Our target is a rhodanese-related sulfurtransferase, or possibly one domain of it: MDGEIGHEELEAILENGTDARVVDIRSPGAYERGHIPGSENVPLQQLVDDIEQFAGAERVVTVCPHGKSSVQAARLIASYEEFSGRAESFGPGLSAWDGPIESGRGEAETAGEGAGAPADEGPDAPF

The starting binder is a nanobody, numbered sequentially along its chain: QVQLQESGGGLVQPGGSLRLSCAASGTDLEDNLLGWYRQAPGKERELVASIFSAGTTGYAESVEGRFTISRDNVKNTLYLQMNSLKPEDTAMYYCRDIDTGSWGQGTQVTVSS

A model of the two together, with the target as the first chain:
Amino acid sequence: MDGEIGHEELEAILENGTDARVVDIRSPGAYERGHIPGSENVPLQQLVDDIEQFAGAERVVTVCPHGKSSVQAARLIASYEEFSGRAESFGPGLSAWDGPIESGRGEAETAGEGAGAPADEGPDAPF
Amino acid sequence: QVQLQESGGGLVQPGGSLRLSCAASGTDLEDNLLGWYRQAPGKERELVASIFSAGTTGYAESVEGRFTISRDNVKNTLYLQMNSLKPEDTAMYYCRDIDTGSWGQGTQVTVSS
Repeated sequence: MDGEIGHEELEAILENGTDARVVDIRSPGAYERGHIPGSENVPLQQLVDDIEQFAGAERVVTVCPHGKSSVQAARLIASYEEFSGRAESFGPGLSAWDGPIESGRGEAETAGEGAGAPADEGPDAPF
Repeated sequence: QVQLQESGGGLVQPGGSLRLSCAASGTDLEDNLLGWYRQAPGKERELVASIFSAGTTGYAESVEGRFTISRDNVKNTLYLQMNSLKPEDTAMYYCRDIDTGSWGQGTQVTVSS
């Protein structure tokens, strides 16, 4: 199942969603410069390459700058044959998010994972 | 009503190549998330390749490096180039417009010596 959610529902998930994953599909660099607190960075190319990570997840909400690629990412997750949860996207996108923003590196500071391998909606995406 | 029509399947020897086509009507493929799925006898239908509207592609590990998904927006057609085919690639192959949920009827690919 897929769908779009707005600000109110995303805020509720961040406060109360113990089994929900909020997945920011932007590049690691974009994530480090500012992201929704509690979200995890799964750049779009990594998401499509490792879709099986979502098997068994009960709820996934995808986020991108404008809501377009995150809708398709949510739909791809929902179409994955071993996924039976809810896959949704934050329709307004990060450009319209006016809630809290956190900066900083996640586990990307481990050696060798230079941030900068872009997984974005642009023309330089792998394909 | 969206209609998807696959073609290009057939019998091929191991190591050979096939190119599947999926012609669409009732929708423009350009803006949609598209995929190829396959179903081998006795197995579940599995996603083989996907292509986002912005061009990002993904592949099942079993086909990565051998298969290439592409789209021709002028012809409104989705393609799957299949190289270095193996007997385990034998399956019914389906194209899907994942944004609309529409499926094609399928085309059989059989890899056998």

The site is largely helical. The target offers greasy side chains in Leu44, Val48 and Leu76, and polar ones in Gln45, Ser69, Gln72, Arg75 and Ser79. At the outset, the binder's Phe52 and Leu33 lie against this surface, its Asp31 and Ser53 hydrogen-bond to Gln72, and its Asp99 forms a salt bridge with Arg75. Every structure and change in binding here comes from a computer prediction, with nothing measured at the bench.

## Mutant 1: positions 54 and 56

Alanine 54 to aspartate and threonine 56 to isoleucine, both in CDR2, together score below the starting design. Ala54 has no stable contact, while Thr56 rests on the target's Leu44, Gln45 and Val48. The mutant has no reliable pose, so we cannot tell which substitution matters.

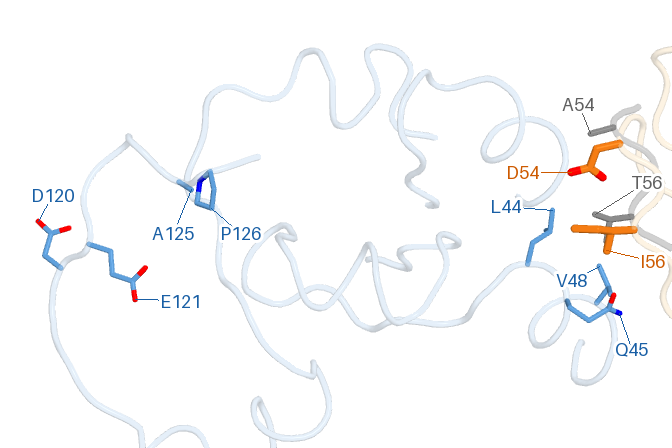
Threonine 56 to isoleucine and alanine 54 to aspartate near the target's Leu44, Gln45 and Val48, with old side chains gray, new ones orange and target residues blue. Throughout, dashed lines are the polar contacts of just the one model drawn; the text goes by what most predictions agree on, which may be fewer bonds.

## Mutant 2: positions 52, 56 and 98

Phenylalanine 52 to valine, threonine 56 to serine and isoleucine 98 to alanine are predicted to bind much worse. All three shrink side chains that touch the target, including Ile98 of CDR3 on Arg75. No convincing pose emerges, plausibly because too much packing disappears at once.

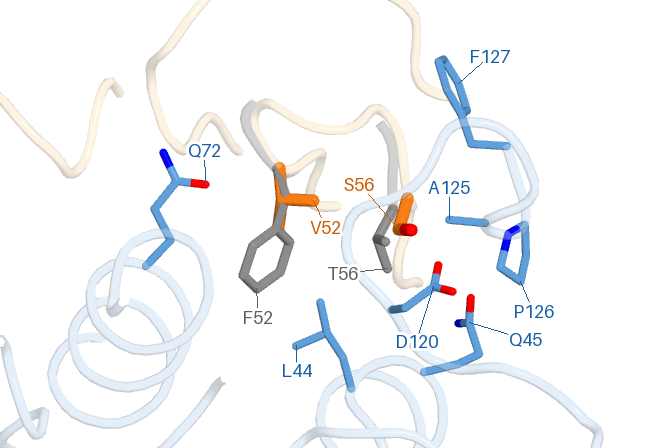
Phenylalanine 52 to valine and threonine 56 to serine, overlaid on the earlier pose near the target's Leu44, Gln45 and Gln72.

## Mutant 3: positions 52, 98 and 99

Phenylalanine 52 to leucine, isoleucine 98 to phenylalanine and aspartate 99 to glycine are predicted to be neutral overall. The pose shifts. Leu52 keeps the target's Leu44 and Val48 but leaves Gln72, Ala73 and Leu76, and Gly99 trades the Arg75 salt bridge for a backbone hydrogen bond. Phe98 spreads over Gln72, Arg75 and Leu76, perhaps offsetting those losses. We keep the starting design.

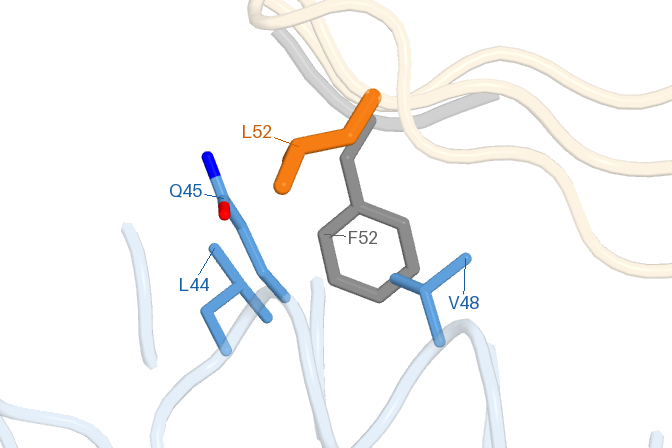
Phenylalanine 52 to leucine by the target's Leu44, Gln45 and Val48, with the old binder overlaid on the new pose.

## Mutant 4: position 52

Phenylalanine 52 to isoleucine, alone, is predicted to be strongly deleterious. The ring spans the target's Leu44, Val48, Gln72, Ala73 and Leu76, whereas isoleucine yields no dependable pose. In this background, a shorter, branched side chain may cover the patch poorly.

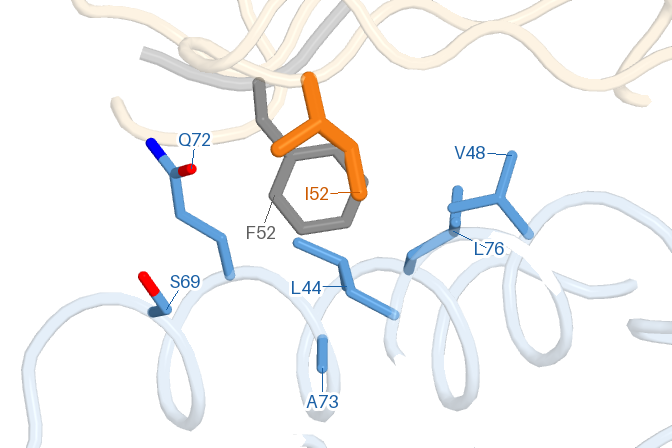
Phenylalanine 52 to isoleucine among the target's Leu44, Val48, Gln72 and Leu76.

## Mutant 5: positions 52 and 57

With phenylalanine 52 to threonine and threonine 57 to serine, the binder scores above the starting design. Thr52 packs only against the target's Gln72, and Ser57 loses the backbone hydrogen bond to Gln45. The binder shifts, bringing its framework Leu47 onto Val48. These mostly thinner contacts do not explain the gain, so size alone cannot be the rule at 52. This becomes the working design.

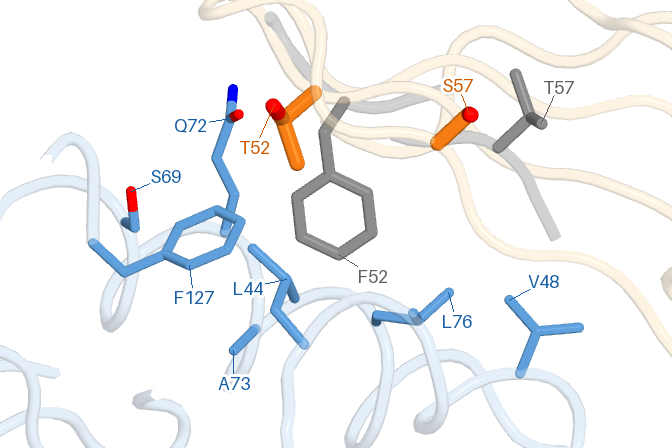
Phenylalanine 52 to threonine and threonine 57 to serine, with the target's Leu44, Val48, Gln72 and Leu76.

## Mutant 6: positions 56, 57 and 58

Threonine 56 to isoleucine, serine 57 to asparagine and glycine 58 to tryptophan are predicted to destabilize the complex severely. Thr56 sits on the target's Leu44, and Gly58 skims Gln45 and Val48. Tryptophan may not fit there, but with no trustworthy pose that is a guess.

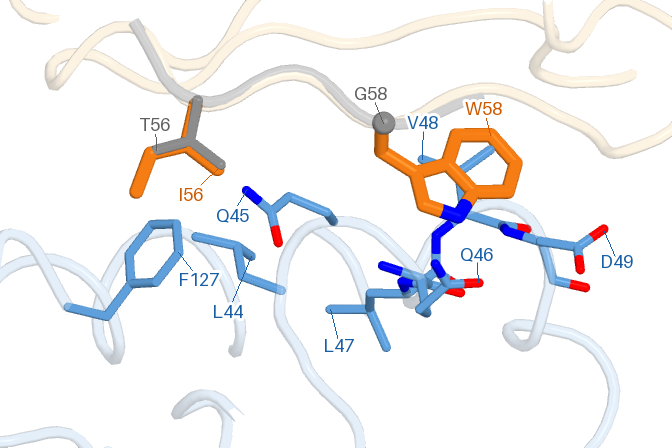
Threonine 56 to isoleucine and glycine 58 to tryptophan, overlaid on the earlier pose near the target's Leu44, Gln45 and Val48.

## Mutant 7: positions 53 and 96

Serine 53 to tyrosine with arginine 96 to leucine scores far below the working design. Ser53 hydrogen-bonds to the target's Gln72 through both backbone and side chain, while Arg96 only grazes Ser79. The pose becomes uncertain, possibly because a bulky ring cannot reproduce serine's close hydrogen bonding.

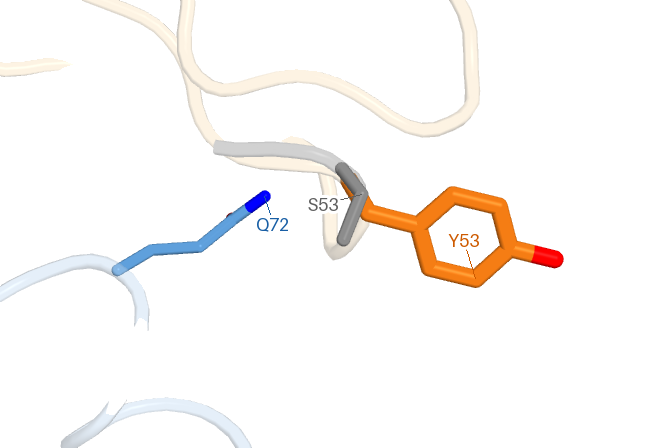
Serine 53 to tyrosine, overlaid on the earlier pose beside the target's Gln72.

## Mutant 8: position 50

Serine 50 to phenylalanine, in CDR2, is predicted to bind much better. Serine hardly reaches the target's Val48 and Leu76; the ring packs against both, and against Leu44. It likely shields from water the hydrophobic patch that Phe52 once covered. This substitution stands alone, so it earns the credit, and we carry it forward.

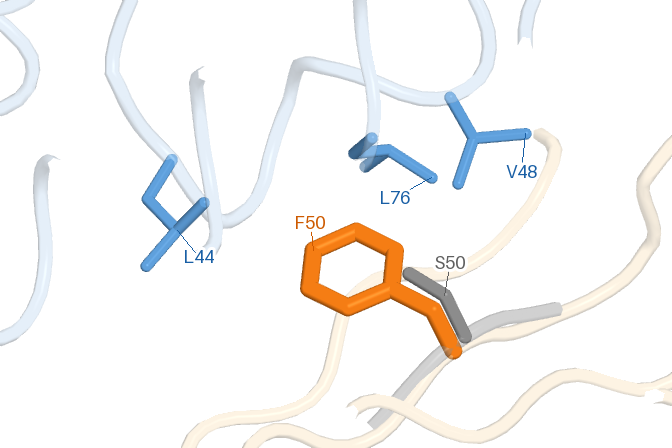
Serine 50 to phenylalanine against the target's Leu44, Val48 and Leu76.

## Mutant 9: positions 56, 59 and 96

Threonine 56 to tyrosine, tyrosine 59 to methionine and arginine 96 to valine are predicted to be very harmful. Of the original residues, only Thr56 presses against the target, at Leu44. A ring might crowd that spot, though no credible pose is available to check.

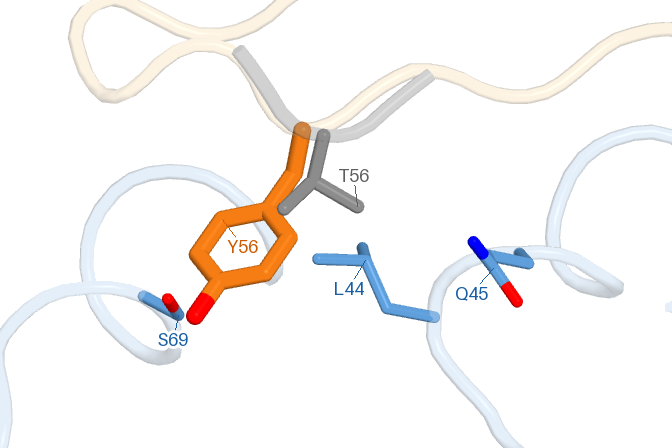
Threonine 56 to tyrosine, overlaid on the earlier pose near the target's Leu44, Gln45 and Ser69.

## Mutant 10: positions 31 and 50

Aspartate 31 to methionine, in CDR1, plus phenylalanine 50 to isoleucine scores far below the working design. Met31 loses the backbone hydrogen bond to the target's Gln72. Ile50 holds Val48 and Leu76 but no longer reaches Leu44. Either loss could be responsible.

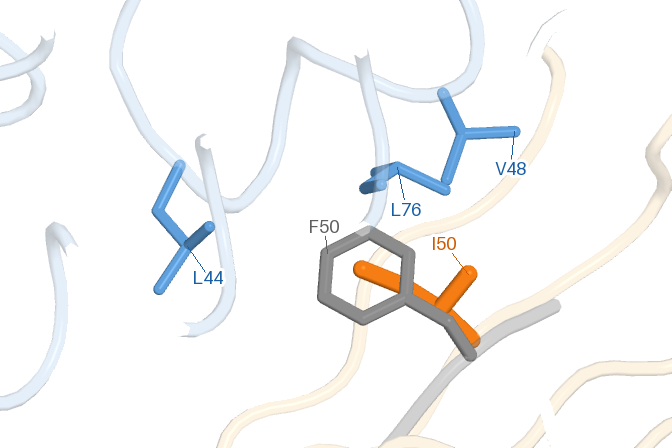
Phenylalanine 50 to isoleucine by the target's Leu44, Val48 and Leu76.

## Mutant 11: positions 59 and 98

For tyrosine 59 to methionine with isoleucine 98 to threonine, the prediction is much worse binding. Both positions touch the target only lightly before and after, although Thr98 gives up a faint contact with Leu76. The contacts leave so large a drop unexplained.

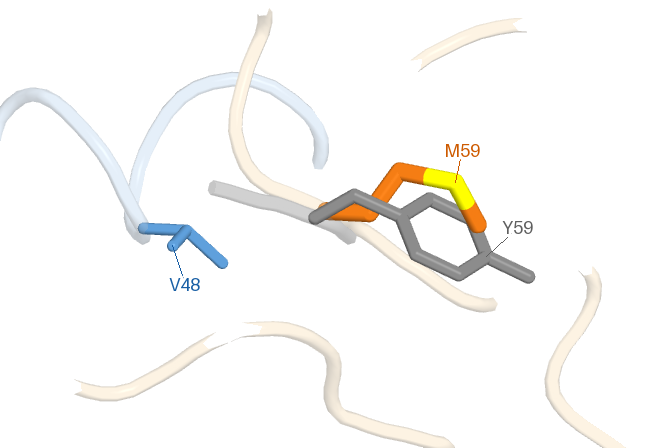
Tyrosine 59 to methionine near the target's Val48.

## Mutant 12: positions 52, 54 and 98

Threonine 52 to isoleucine, alanine 54 to threonine and isoleucine 98 to phenylalanine are predicted to be beneficial. Ile52 adds the target's Leu44 and Ser69 to its Gln72 contact, and Thr54 brushes Ser69. Phe98 lies firmly on Arg75, Leu76 and Ser79, which isoleucine only skimmed. The extra packing probably helps, though we cannot divide the credit. Recall that Ile52 fares poorly in mutant 4; perhaps it suits a design where Phe50 already covers the patch. All three join the working design.

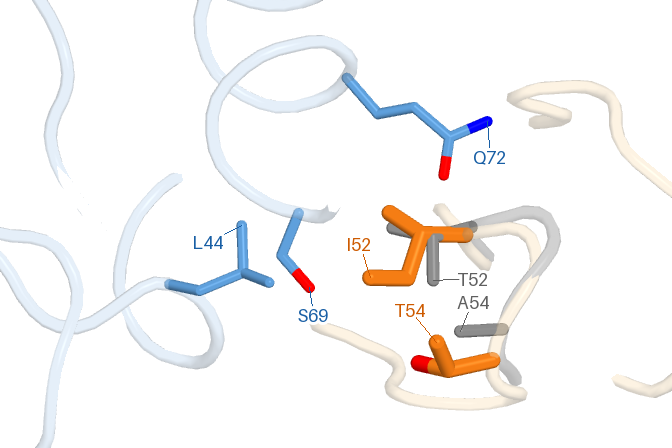
Threonine 52 to isoleucine and alanine 54 to threonine by the target's Leu44, Ser69 and Gln72.

## Mutant 13: position 31

Aspartate 31 to tyrosine is predicted to be highly deleterious. The backbone hydrogen bond to the target's Gln72 disappears, and the binder's Phe98 loses its packing on Arg75. Tyrosine has the same backbone atoms, so aspartate's side chain may help hold the loop in place.

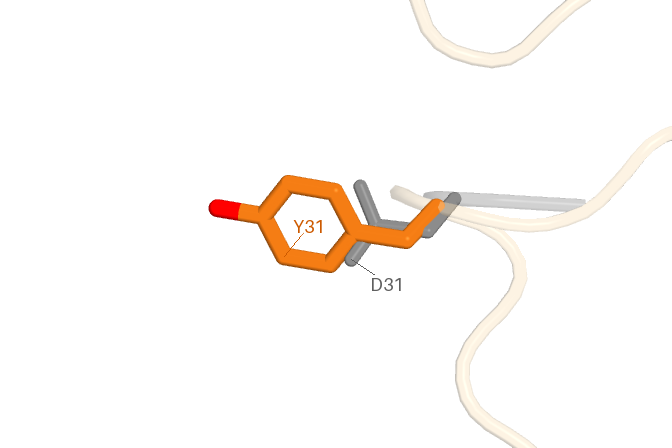
Aspartate 31 to tyrosine, with no target residue near enough to draw.

## Mutant 14: positions 31, 58 and 96

Aspartate 31 to glutamate, glycine 58 to leucine and arginine 96 to phenylalanine score far below the working design, with no reliable pose. Glutamate keeps the charge but might disturb the bond to the target's Gln72, and leucine adds bulk beside Gln45 and Val48. We cannot separate the three effects.

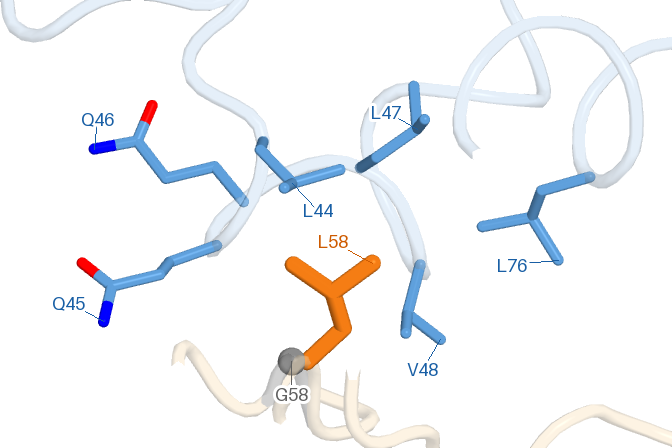
Glycine 58 to leucine, overlaid on the earlier pose near the target's Gln45 and Val48.

## Mutant 15: position 31

Aspartate 31 to phenylalanine is predicted to destabilize the complex greatly. The pose moves, and Phe31 makes no lasting target contact. As with methionine and tyrosine, the backbone bond to Gln72 goes, again suggesting that aspartate positions this loop.

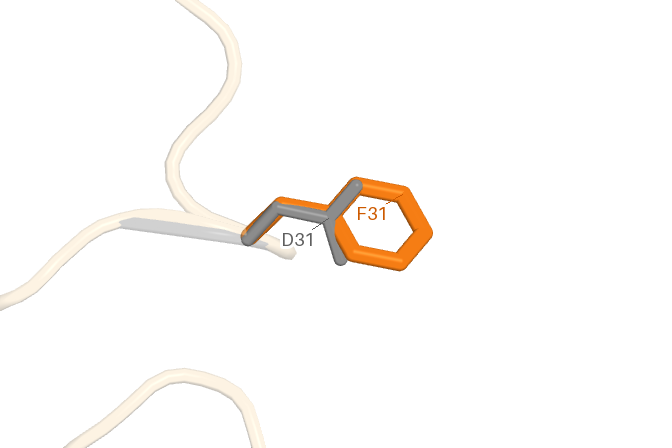
Aspartate 31 to phenylalanine, with the old binder overlaid on the new pose and no target residue near enough to draw.

## Mutant 16: positions 52, 53 and 98

Isoleucine 52 to lysine, serine 53 to arginine and phenylalanine 98 to isoleucine are predicted to bind far worse. No dependable pose remains. Long, charged side chains probably suit neither the packing on the target's Leu44 nor the close bonding to Gln72, and the ring on Arg75 goes too.

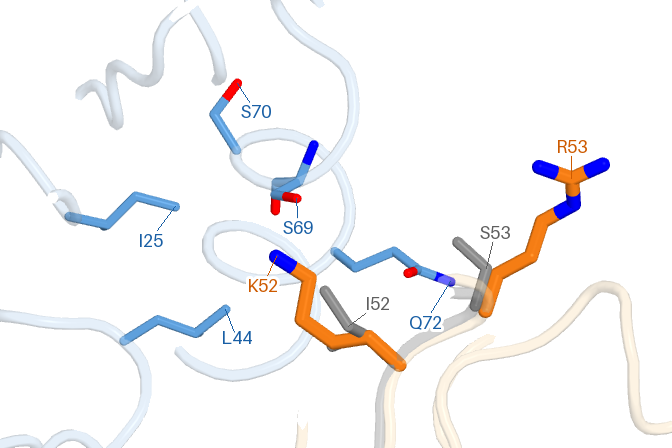
Isoleucine 52 to lysine and serine 53 to arginine, overlaid on the earlier pose near the target's Leu44, Ser69 and Gln72.

## Mutant 17: position 58

Glycine 58 to aspartate, by itself, is predicted to be very harmful, leaving no convincing pose. Glycine lies just off the target's Gln45 and Val48. Since the tryptophan and leucine mutants also score far lower, there may be little room here, or the backbone may need glycine's flexibility.

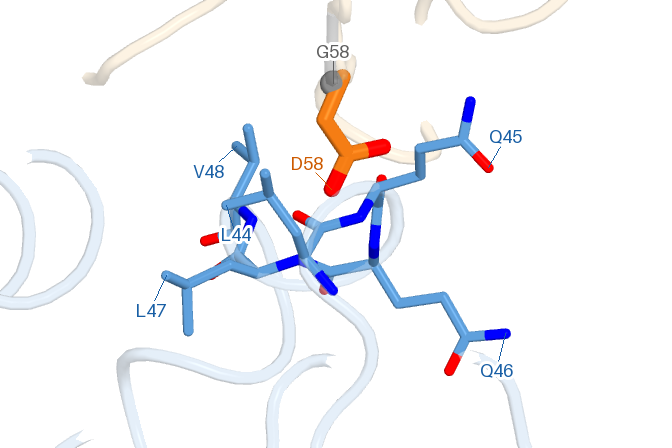
Glycine 58 to aspartate, overlaid on the earlier pose near the target's Gln45 and Val48.

## The resulting design

The best design is mutant 12, which carries Phe50, Ile52, Thr54, Ser57 and Phe98. Its interface is confidently modelled, and it is predicted to bind far better than the start.

Its sequence is: QVQLQESGGGLVQPGGSLRLSCAASGTDLEDNLLGWYRQAPGKERELVAFIISTGTSGYAESVEGRFTISRDNVKNTLYLQMNSLKPEDTAMYYCRDFDTGSWGQGTQVTVSS

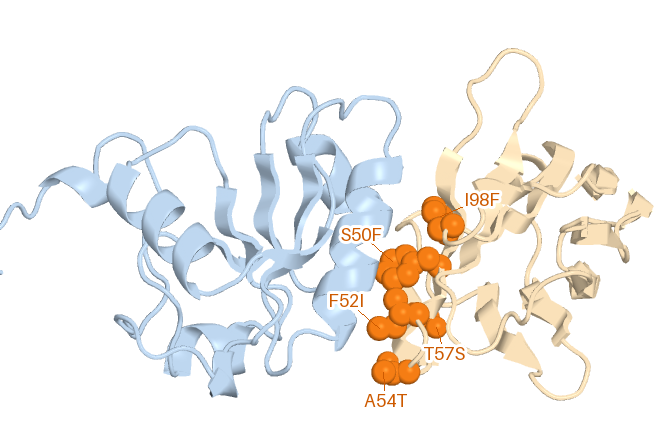
The final complex, target pale blue and binder pale orange, with side chains that differ from the start as orange spheres.

So what does this target want? The predictions most clearly favor an aromatic ring at binder position 50, covering the target's Leu44, Val48 and Leu76. With that in place, they favor a combination that includes isoleucine at 52 and a second ring at 98, across Arg75, Leu76 and Ser79, beside the binder's Leu33. Around this packing, the binder's Asp31 and Ser53 hydrogen-bond to Gln72, and its Asp99 pairs with Arg75, although one mutant does without that salt bridge at no net cost.

The predictions argue against replacing the binder's Asp31, especially with a ring, or giving Gly58 a side chain. They also disfavor bulk at 53 and changes to Thr56, Tyr59 or Arg96, but that evidence is weaker, because those substitutions only ever come with others.